The target was a polymerase nucleotidyl transferase domain-containing protein from Pseudomonadota, and the sequence used may represent just one domain of it.

Target sequence: MASADRTTDPIAASLACLRGRLPPGSRVIVFGSQARGDARADSDLDLLVIEPEVRNRFDEMARLGALLGRQLIPADVVVMSDEAFEQERAQPNTLAWRAVHEGRIHEFPR

Its binding site had two chemically different parts. A helix displayed F58, M61 and A62 as a hydrophobic patch, bordered by the polar N56, R57 and D59. Nearby, loop residue D44 and strand residues D46 and D76 formed an acidic cluster, while V78 offered further nonpolar surface.

The starting binder was a 72-residue miniprotein: PSKEIVKKAIEEARELNKKYGAKIYRVRLFNNGESAKFRYRTARQAERLLKLILNNFADEVDRIEITLEKRQ

A model of the two together, with the target as the first chain:
């Protein structure tokens, strides 16, 4: 059953859902409770999507969230540009910093 | 774009959840004349978005609208 696959491995399902829907060179970091391995079955994913360029962060977050929601994958998506990510990852306690220290990076090949 | 705008939106989401129970939450974030629309099936998901905004992107939002529709 399709929904069972998404609940069995929500990380793989979310990456498959986003494949081909992100600009070339994008990265995805899964972080939070899913990355720590203490997620409950009903826990949401925390996804940081890093794109080479971002015109409107919130519009892109809404677009990606809708794609995941249509597949019944409960995920929170945050979007950053490459530049913002590299700048913020160096600053303790920012979202980017925490995502790098807690998360697992998944890159989509060109 | 201040943390006060986002904090007030979080309080509003909580009050709406208390009054109406399970609803579909539509959240619009405005910045510089542009807006983005989010649709959530639970108040918890809407609140999670708003908390992410409060902690990381409050300076990028100058107005927030929350509207509800009833689940069928």
């Amino acid at each position: 059953m399709a929904s069972a696959d998404r609940t069995t491995d929500p990380i793989a399902a979310s990456l498959a859902c986003l494949r081909g829907r992100l600009p070339p060179g994008s990265r995805v970091i899964v972080f939070g409770s899913q990355a720590r391995g203490d997620a409950r079955a009903d826990s949401d994913l925390d996804l940081l999507v890093i794109e080479p360029e971002v015109r409107n962060r919130f519009d892109e977050m809404a677009r990606l969230g809708a794609l995941l929601g249509r597949q019944l994958i409960p995920a929170d998506v945050v979007v950053m540009s490459d530049e913002a990510f590299e700048q913020e990852r160096a600053q303790p306690n920012t979202l980017a910093w925490r995502a790098v220290h807690e998360g697992r990076i998944h890159e989509f090949p060109r | 774009p201040s943390k006060e705008i986002v904090k007030k939106a979080i309080e509003e989401a909580r009050e709406l959840n208390k009054k109406y129970g399970a609803k579909i939450y539509r959240v619009r974030l405005f910045n510089n004349g542009e807006s983005a629309k989010f649709r959530y099936r639970t108040a918890r998901q809407a609140e999670r978005l708003l908390k992410l905004i409060l902690n990381n992107f409050a300076d990028e939002v100058d107005r927030i609208e929350i509207t509800l529709e009833k689940r069928q």

The binder surrounded target F58 with L29 on its first strand, A36 and F38 on its second strand, I53, F57 and E60 on its second helix, and V61 in a loop. Binder E34 hydrogen-bonded to target N56, E60 paired with target R57, and R48, also on the second helix, formed salt bridges with the acidic cluster.

All structures, and all judgments of whether a change helped or hurt binding, were computed rather than measured. Each design was made from the running best, initially the starting binder, and compared with it.

The R48H variant's predicted affinity sank below that of the running best. Arginine had formed salt bridges with target D44, D46 and D76, whereas histidine only hydrogen-bonded to D46 and rested against D76. Histidine is shorter and mostly uncharged at neutral pH, which probably made it a poorer partner for clustered carboxylates.

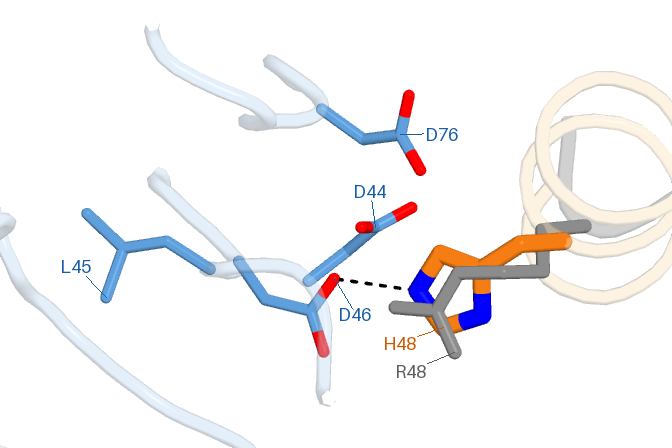
Binder substitution R48H, with the old side chain in gray, the new one in orange, and target D44, L45, D46 and D76 in blue. Each close-up shows one of several predicted models, with close polar atoms joined by dashes; the text goes by what most predictions agree on, which may be fewer bonds.

With E34D and N56D together, the modelled interface was worse than that of the running best. Binder E34 had hydrogen-bonded to target N56, while the binder's own N56, on the second helix, had grazed target L95 and R98. The variant could not be placed reliably on the target. Shorter reach at position 34 or the added charge at 56 might have been responsible.

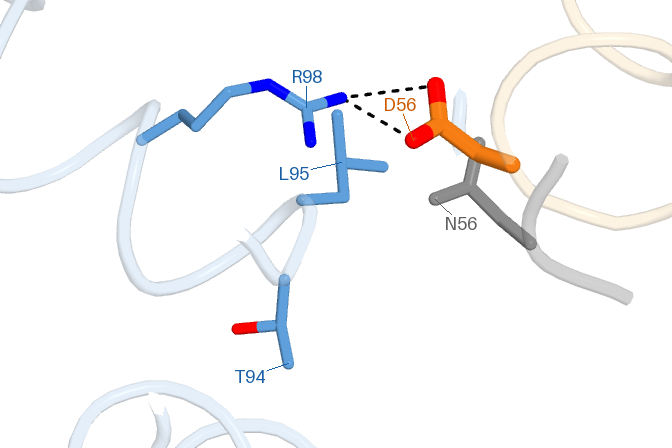
Binder substitution N56D beside target T94, L95 and R98.

Given L49T and N56V, the binder's hold was expected to loosen greatly. Both original residues lay on the second helix and only brushed the target, L49 at M61 and N56 at L95 and R98. No dependable bound arrangement emerged, and such light contacts did not readily explain so large a loss.

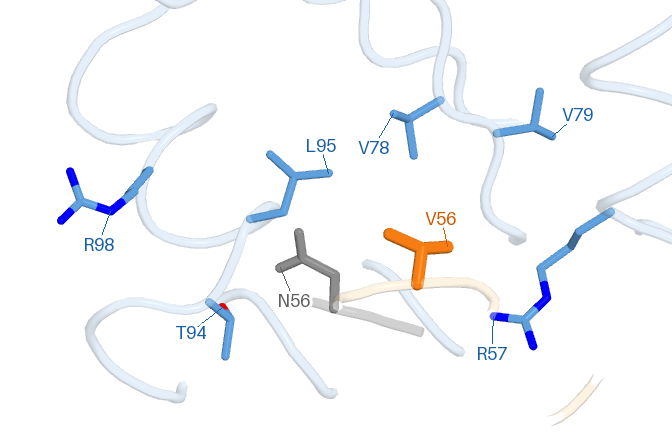
Binder substitution N56V with target R57, V78, L95 and R98 among the surrounding residues.

For F38K with V61F, predicted affinity fell far below that of the running best. Binder F38 had lain across target F58, M61 and A62, and V61 had also touched F58. The new complex was too uncertain to interpret in detail. Lysine probably brought charge onto a nonpolar surface, and phenylalanine may have crowded the loop, but their effects could not be separated.

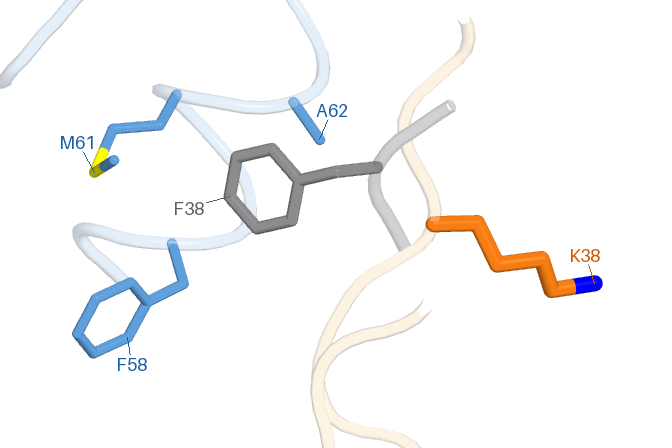
Binder substitution F38K opposite target F58, M61 and A62.

V61L alone gave a computed interface far worse than that of the running best. Valine had nestled against target F58, while the leucine variant had no trustworthy placement. Since both residues are hydrophobic, the result suggested that this loop position depended on valine's compact, beta-branched shape.

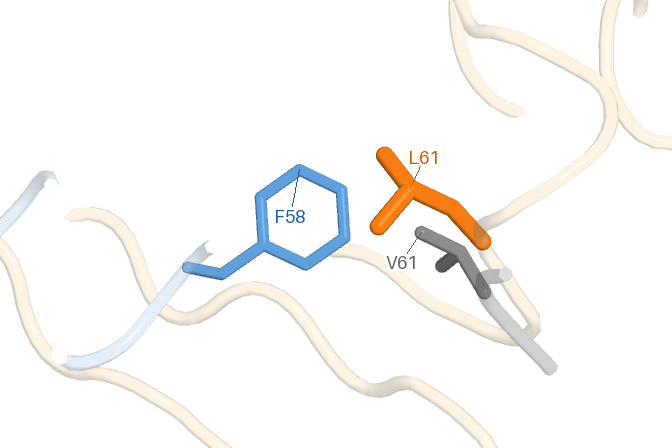
Binder substitution V61L next to target F58.

With Y40K present, the binder's grip was predicted to tighten. On the second strand, tyrosine had made no lasting contact with the target, but lysine formed a salt bridge with target D76. Binder A36 lost its contact with target D59, and F38 its contact with target F58, yet the extra positive charge at the acidic cluster apparently outweighed these losses. This design became the running best.

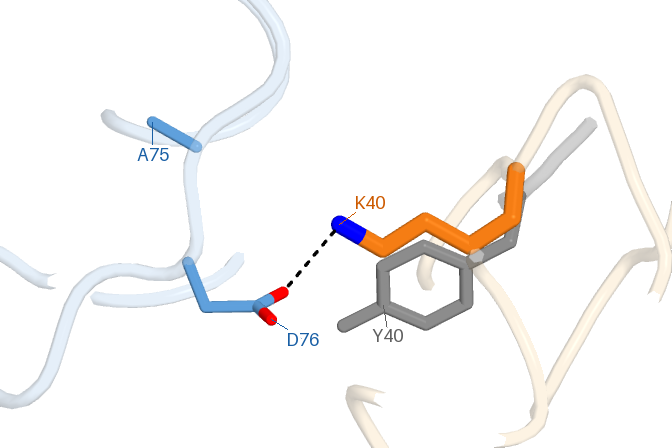
Binder substitution Y40K near target A75 and D76.

The Q45E and L49V variant's predicted affinity dropped far below that of the running best. On the second helix, Q45 had skimmed target D44 and P74, and L49 had skimmed target D76. Neither replacement kept a steady contact, although the binder gained packing against target F58, D59 and M61. Glutamate may have been repelled by the aspartates, or valine may have supported the helix less well than leucine.

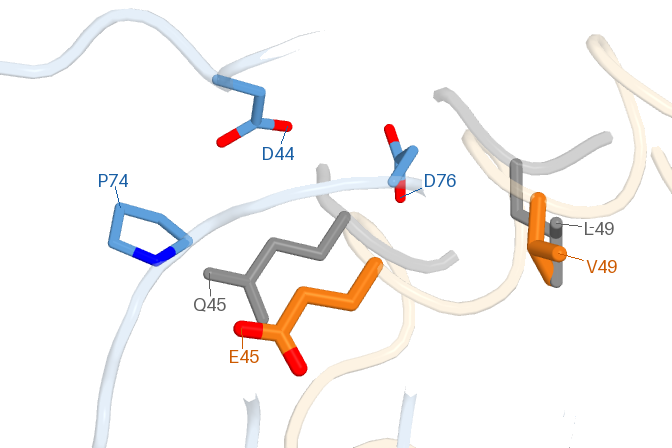
Binder substitutions Q45E and L49V with target D44, P74 and D76.

The modelled interface for R48N was worse than that of the running best. Arginine had paired with target D46 and D76, leaned on D44, and hydrogen-bonded to the backbone of D44 and L45. Asparagine managed only a hydrogen bond to D44. A short, neutral side chain seemed unable to replace arginine's reach and charge.

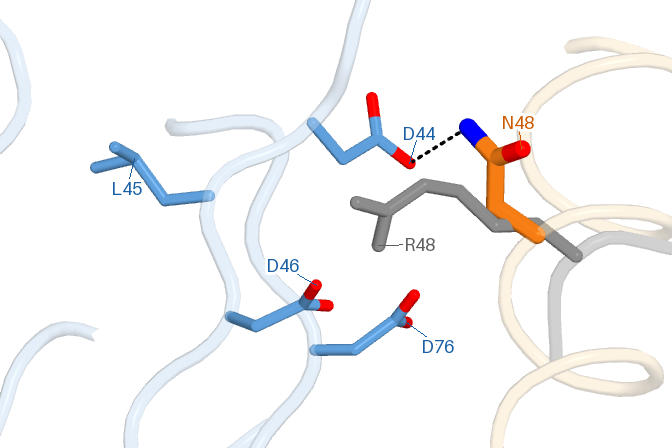
Binder substitution R48N facing target D44, L45, D46 and D76.

When E34D and R48Q were combined, the hold was expected to weaken sharply. Binder D34 preserved the hydrogen bond to target N56, but Q48 lost arginine's salt bridges and bonded only to the backbone of target D44. Binder E60 also left target F58, and new contacts, including a salt bridge from binder R44 to target D42, did not compensate. The missing charge at 48 was a plausible cause, though E34D may have contributed.

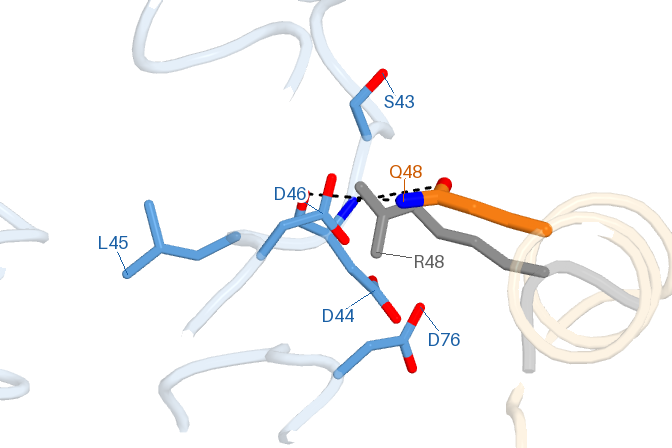
Binder substitution R48Q with target S43, D44, L45, D46 and D76.

With A36E and R48L, computed affinity ended far below that of the running best. The small A36 had sat against target F58, and R48 had engaged the aspartates. No reliable complex was obtained. Either substitution could have been a chemical mismatch, since one put a charge beside an aromatic ring and the other offered a hydrocarbon to carboxylates.

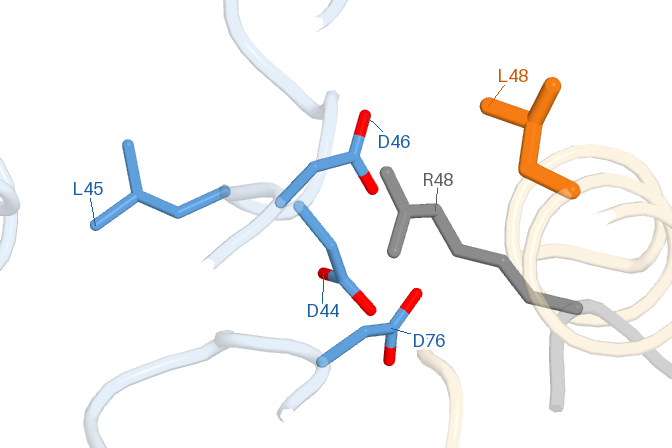
Binder substitution R48L beside target D44, L45, D46 and D76.

N31Q with K51R gave a predicted interface better than that of the running best. On the first strand, N31 had lacked a steady target contact, whereas the longer glutamine reached target F58. Position 51, on the second helix, made no consistent contact as either lysine or arginine. The added packing was the more visible explanation, but neither substitution was tested alone. Both were carried forward.

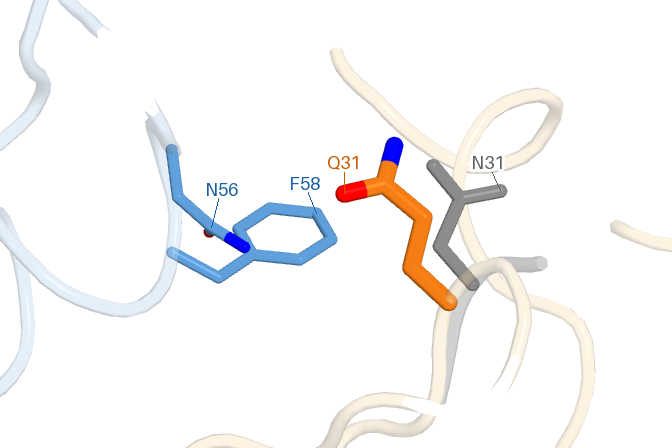
Binder substitution N31Q near target N56 and F58.

With A13L and L49F added, the binder was predicted to hold more tightly. Leucine at 49 had only grazed target D76, while phenylalanine packed against it. Position 13, on the first helix, had no steady target contact before or after, so any effect there was presumably indirect. Binder F38 regained target F58 and R48 gained a salt bridge with target D42, although K40 lost a hydrogen bond to the backbone of target A75. The larger residues may have settled their neighbors into a better fit, and the pair joined the running best.

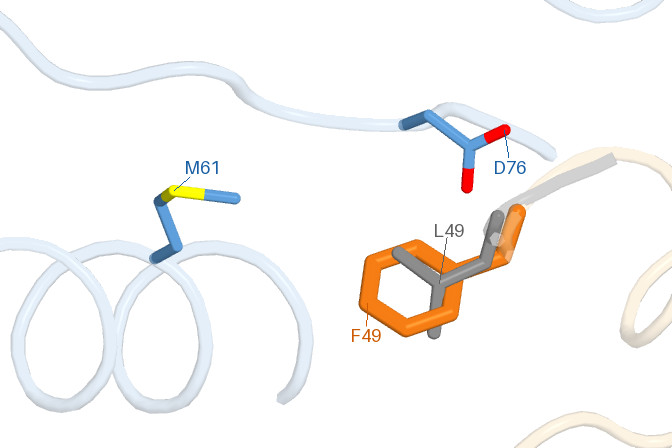
Binder substitution L49F with target M61 and D76.

The K40Y variant's predicted affinity sank far below that of the running best. Restoring tyrosine removed the salt bridge with target D76 and supplied no steady contact in its place. Binder F49 also lost its packing against D76, and R48 rearranged, gaining a salt bridge with target D44 but losing its hydrogen bond to the L45 backbone. This reversal supported the inference that positive charge at 40 was valuable.

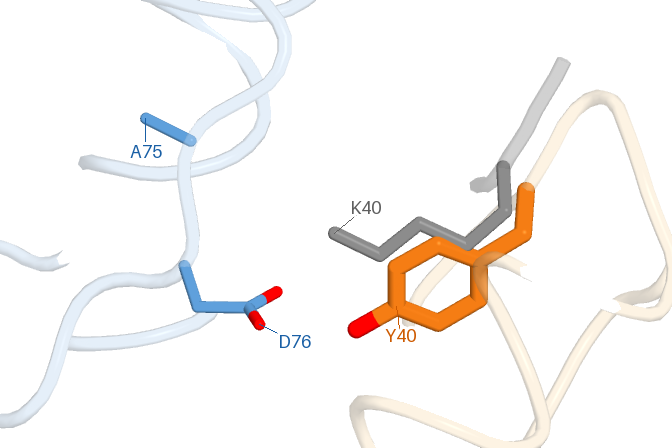
Binder substitution K40Y next to target A75 and D76.

For R48A with E60L, the computed interface was far poorer than that of the running best. Binder R48 had formed salt bridges with target D42, D46 and D76, while E60 had paired with target R57 and touched F58. The variant's position on the target was uncertain. Neither replacement can form an ion pair, so the second helix probably lost electrostatic support at both parts of the site.

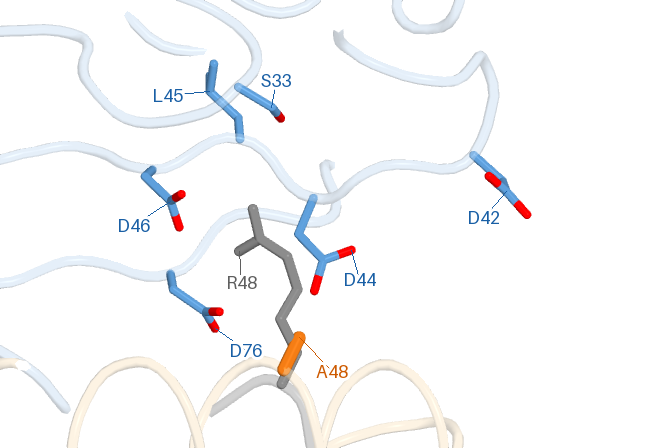
Binder substitution R48A amid target D42, D44, L45, D46 and D76.

Given R48H and E60Y, the hold was expected to slacken greatly. Histidine contacted only target D46, and tyrosine lay against target R57 without glutamate's salt bridge. The binder shifted, so that E34 lost target N56 and F38 lost target F58 and A62. New contacts, such as binder K40 with target D44, apparently could not repay these losses.

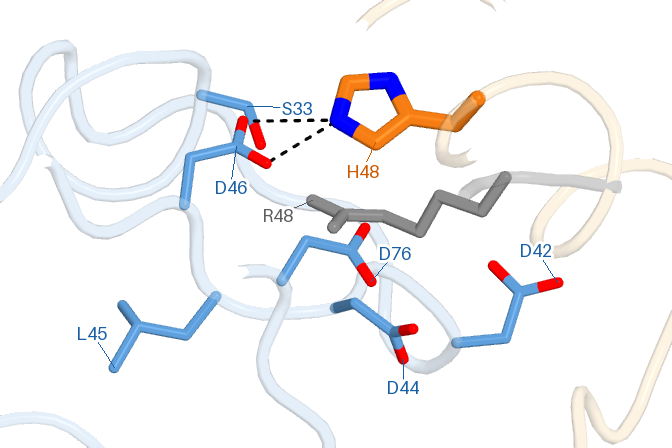
Binder substitution R48H with target D42, D44, L45, D46 and D76.

The R41K and R48K variant's predicted affinity stayed about level with that of the running best. In a binder loop, R41 had hydrogen-bonded to the backbone of target G69 and rested on L72, whereas K41 merely brushed L72. K48 lacked arginine's backbone hydrogen bonds but formed salt bridges with target D44, D46 and D76. This suggested that a long, positive side chain mattered more at 48 than arginine's particular bonding pattern. Neither substitution was retained.

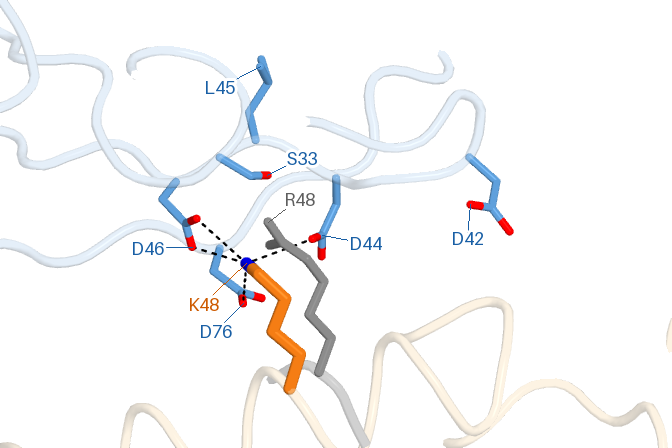
Binder substitution R48K facing target D42, D44, L45, D46 and D76.

With F38Y and L52I, the modelled interface was far worse than that of the running best. Tyrosine still touched target M61 and A62 but exchanged packing on F58 for a hydrogen bond to its backbone. On the second helix, isoleucine kept leucine's contact with target D76 and lost that with V78. Binder R48 also let go of target D42 and the D44 backbone. Either the added hydroxyl or the altered branching could have disturbed a close fit.

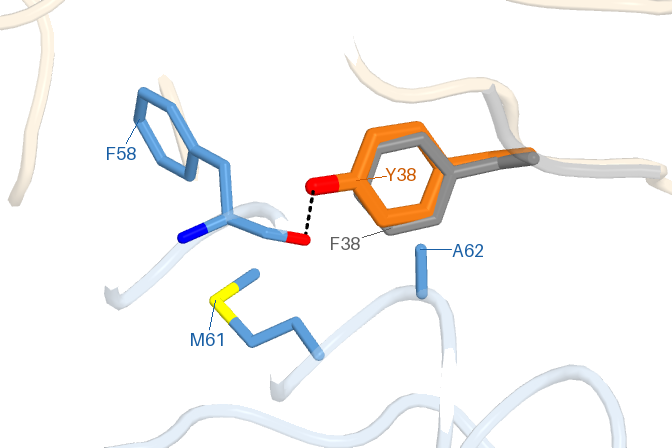
Binder substitution F38Y opposite target F58, M61 and A62.

The best design overall carried A13L, N31Q, Y40K, L49F and K51R. It was predicted to bind far better than the starting binder, and its interface was modelled with confidence.

Final sequence: PSKEIVKKAIEELRELNKKYGAKIYRVRLFQNGESAKFRKRTARQAERFLRLILNNFADEVDRIEITLEKRQ

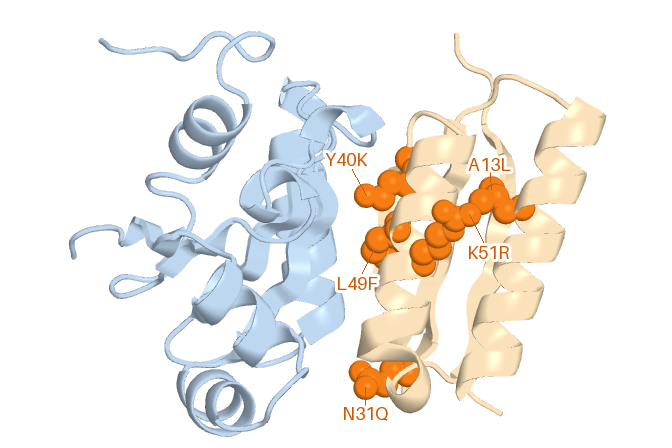
The whole final complex, with the target in pale blue, the binder in pale orange, and side chains that differ from the start as orange spheres.

At the target's acidic cluster of D42, D44, D46 and D76, the predictions favored long, positively charged binder side chains. Lysine at 40 had the clearest support, having been tested in both directions. Position 48 suited arginine and, in a paired substitution, tolerated lysine, while every design with a neutral residue there fared worse. Binder R44 added a salt bridge with target D44, and F49 and L52 supplied packing against target D76, with L52 also reaching V78.

Around target F58, the predictions favored a close, largely nonpolar fit from binder L29, Q31, A36, F38, F57 and V61. Polar residues lined the edges, with binder E60 meeting target R57, binder E34 meeting target N56, and binder N56 meeting target R98. The clearest things to avoid were removing the positive charge at 40 or 48 and enlarging V61. With less certainty, because the substitutions came in pairs, the predictions also disfavored charge at binder positions 36 or 38, a hydroxyl at 38, an acid at 45 or 56, beta-branched residues at 49, 52 or 56, a shorter side chain at 34, and loss of the glutamate at 60.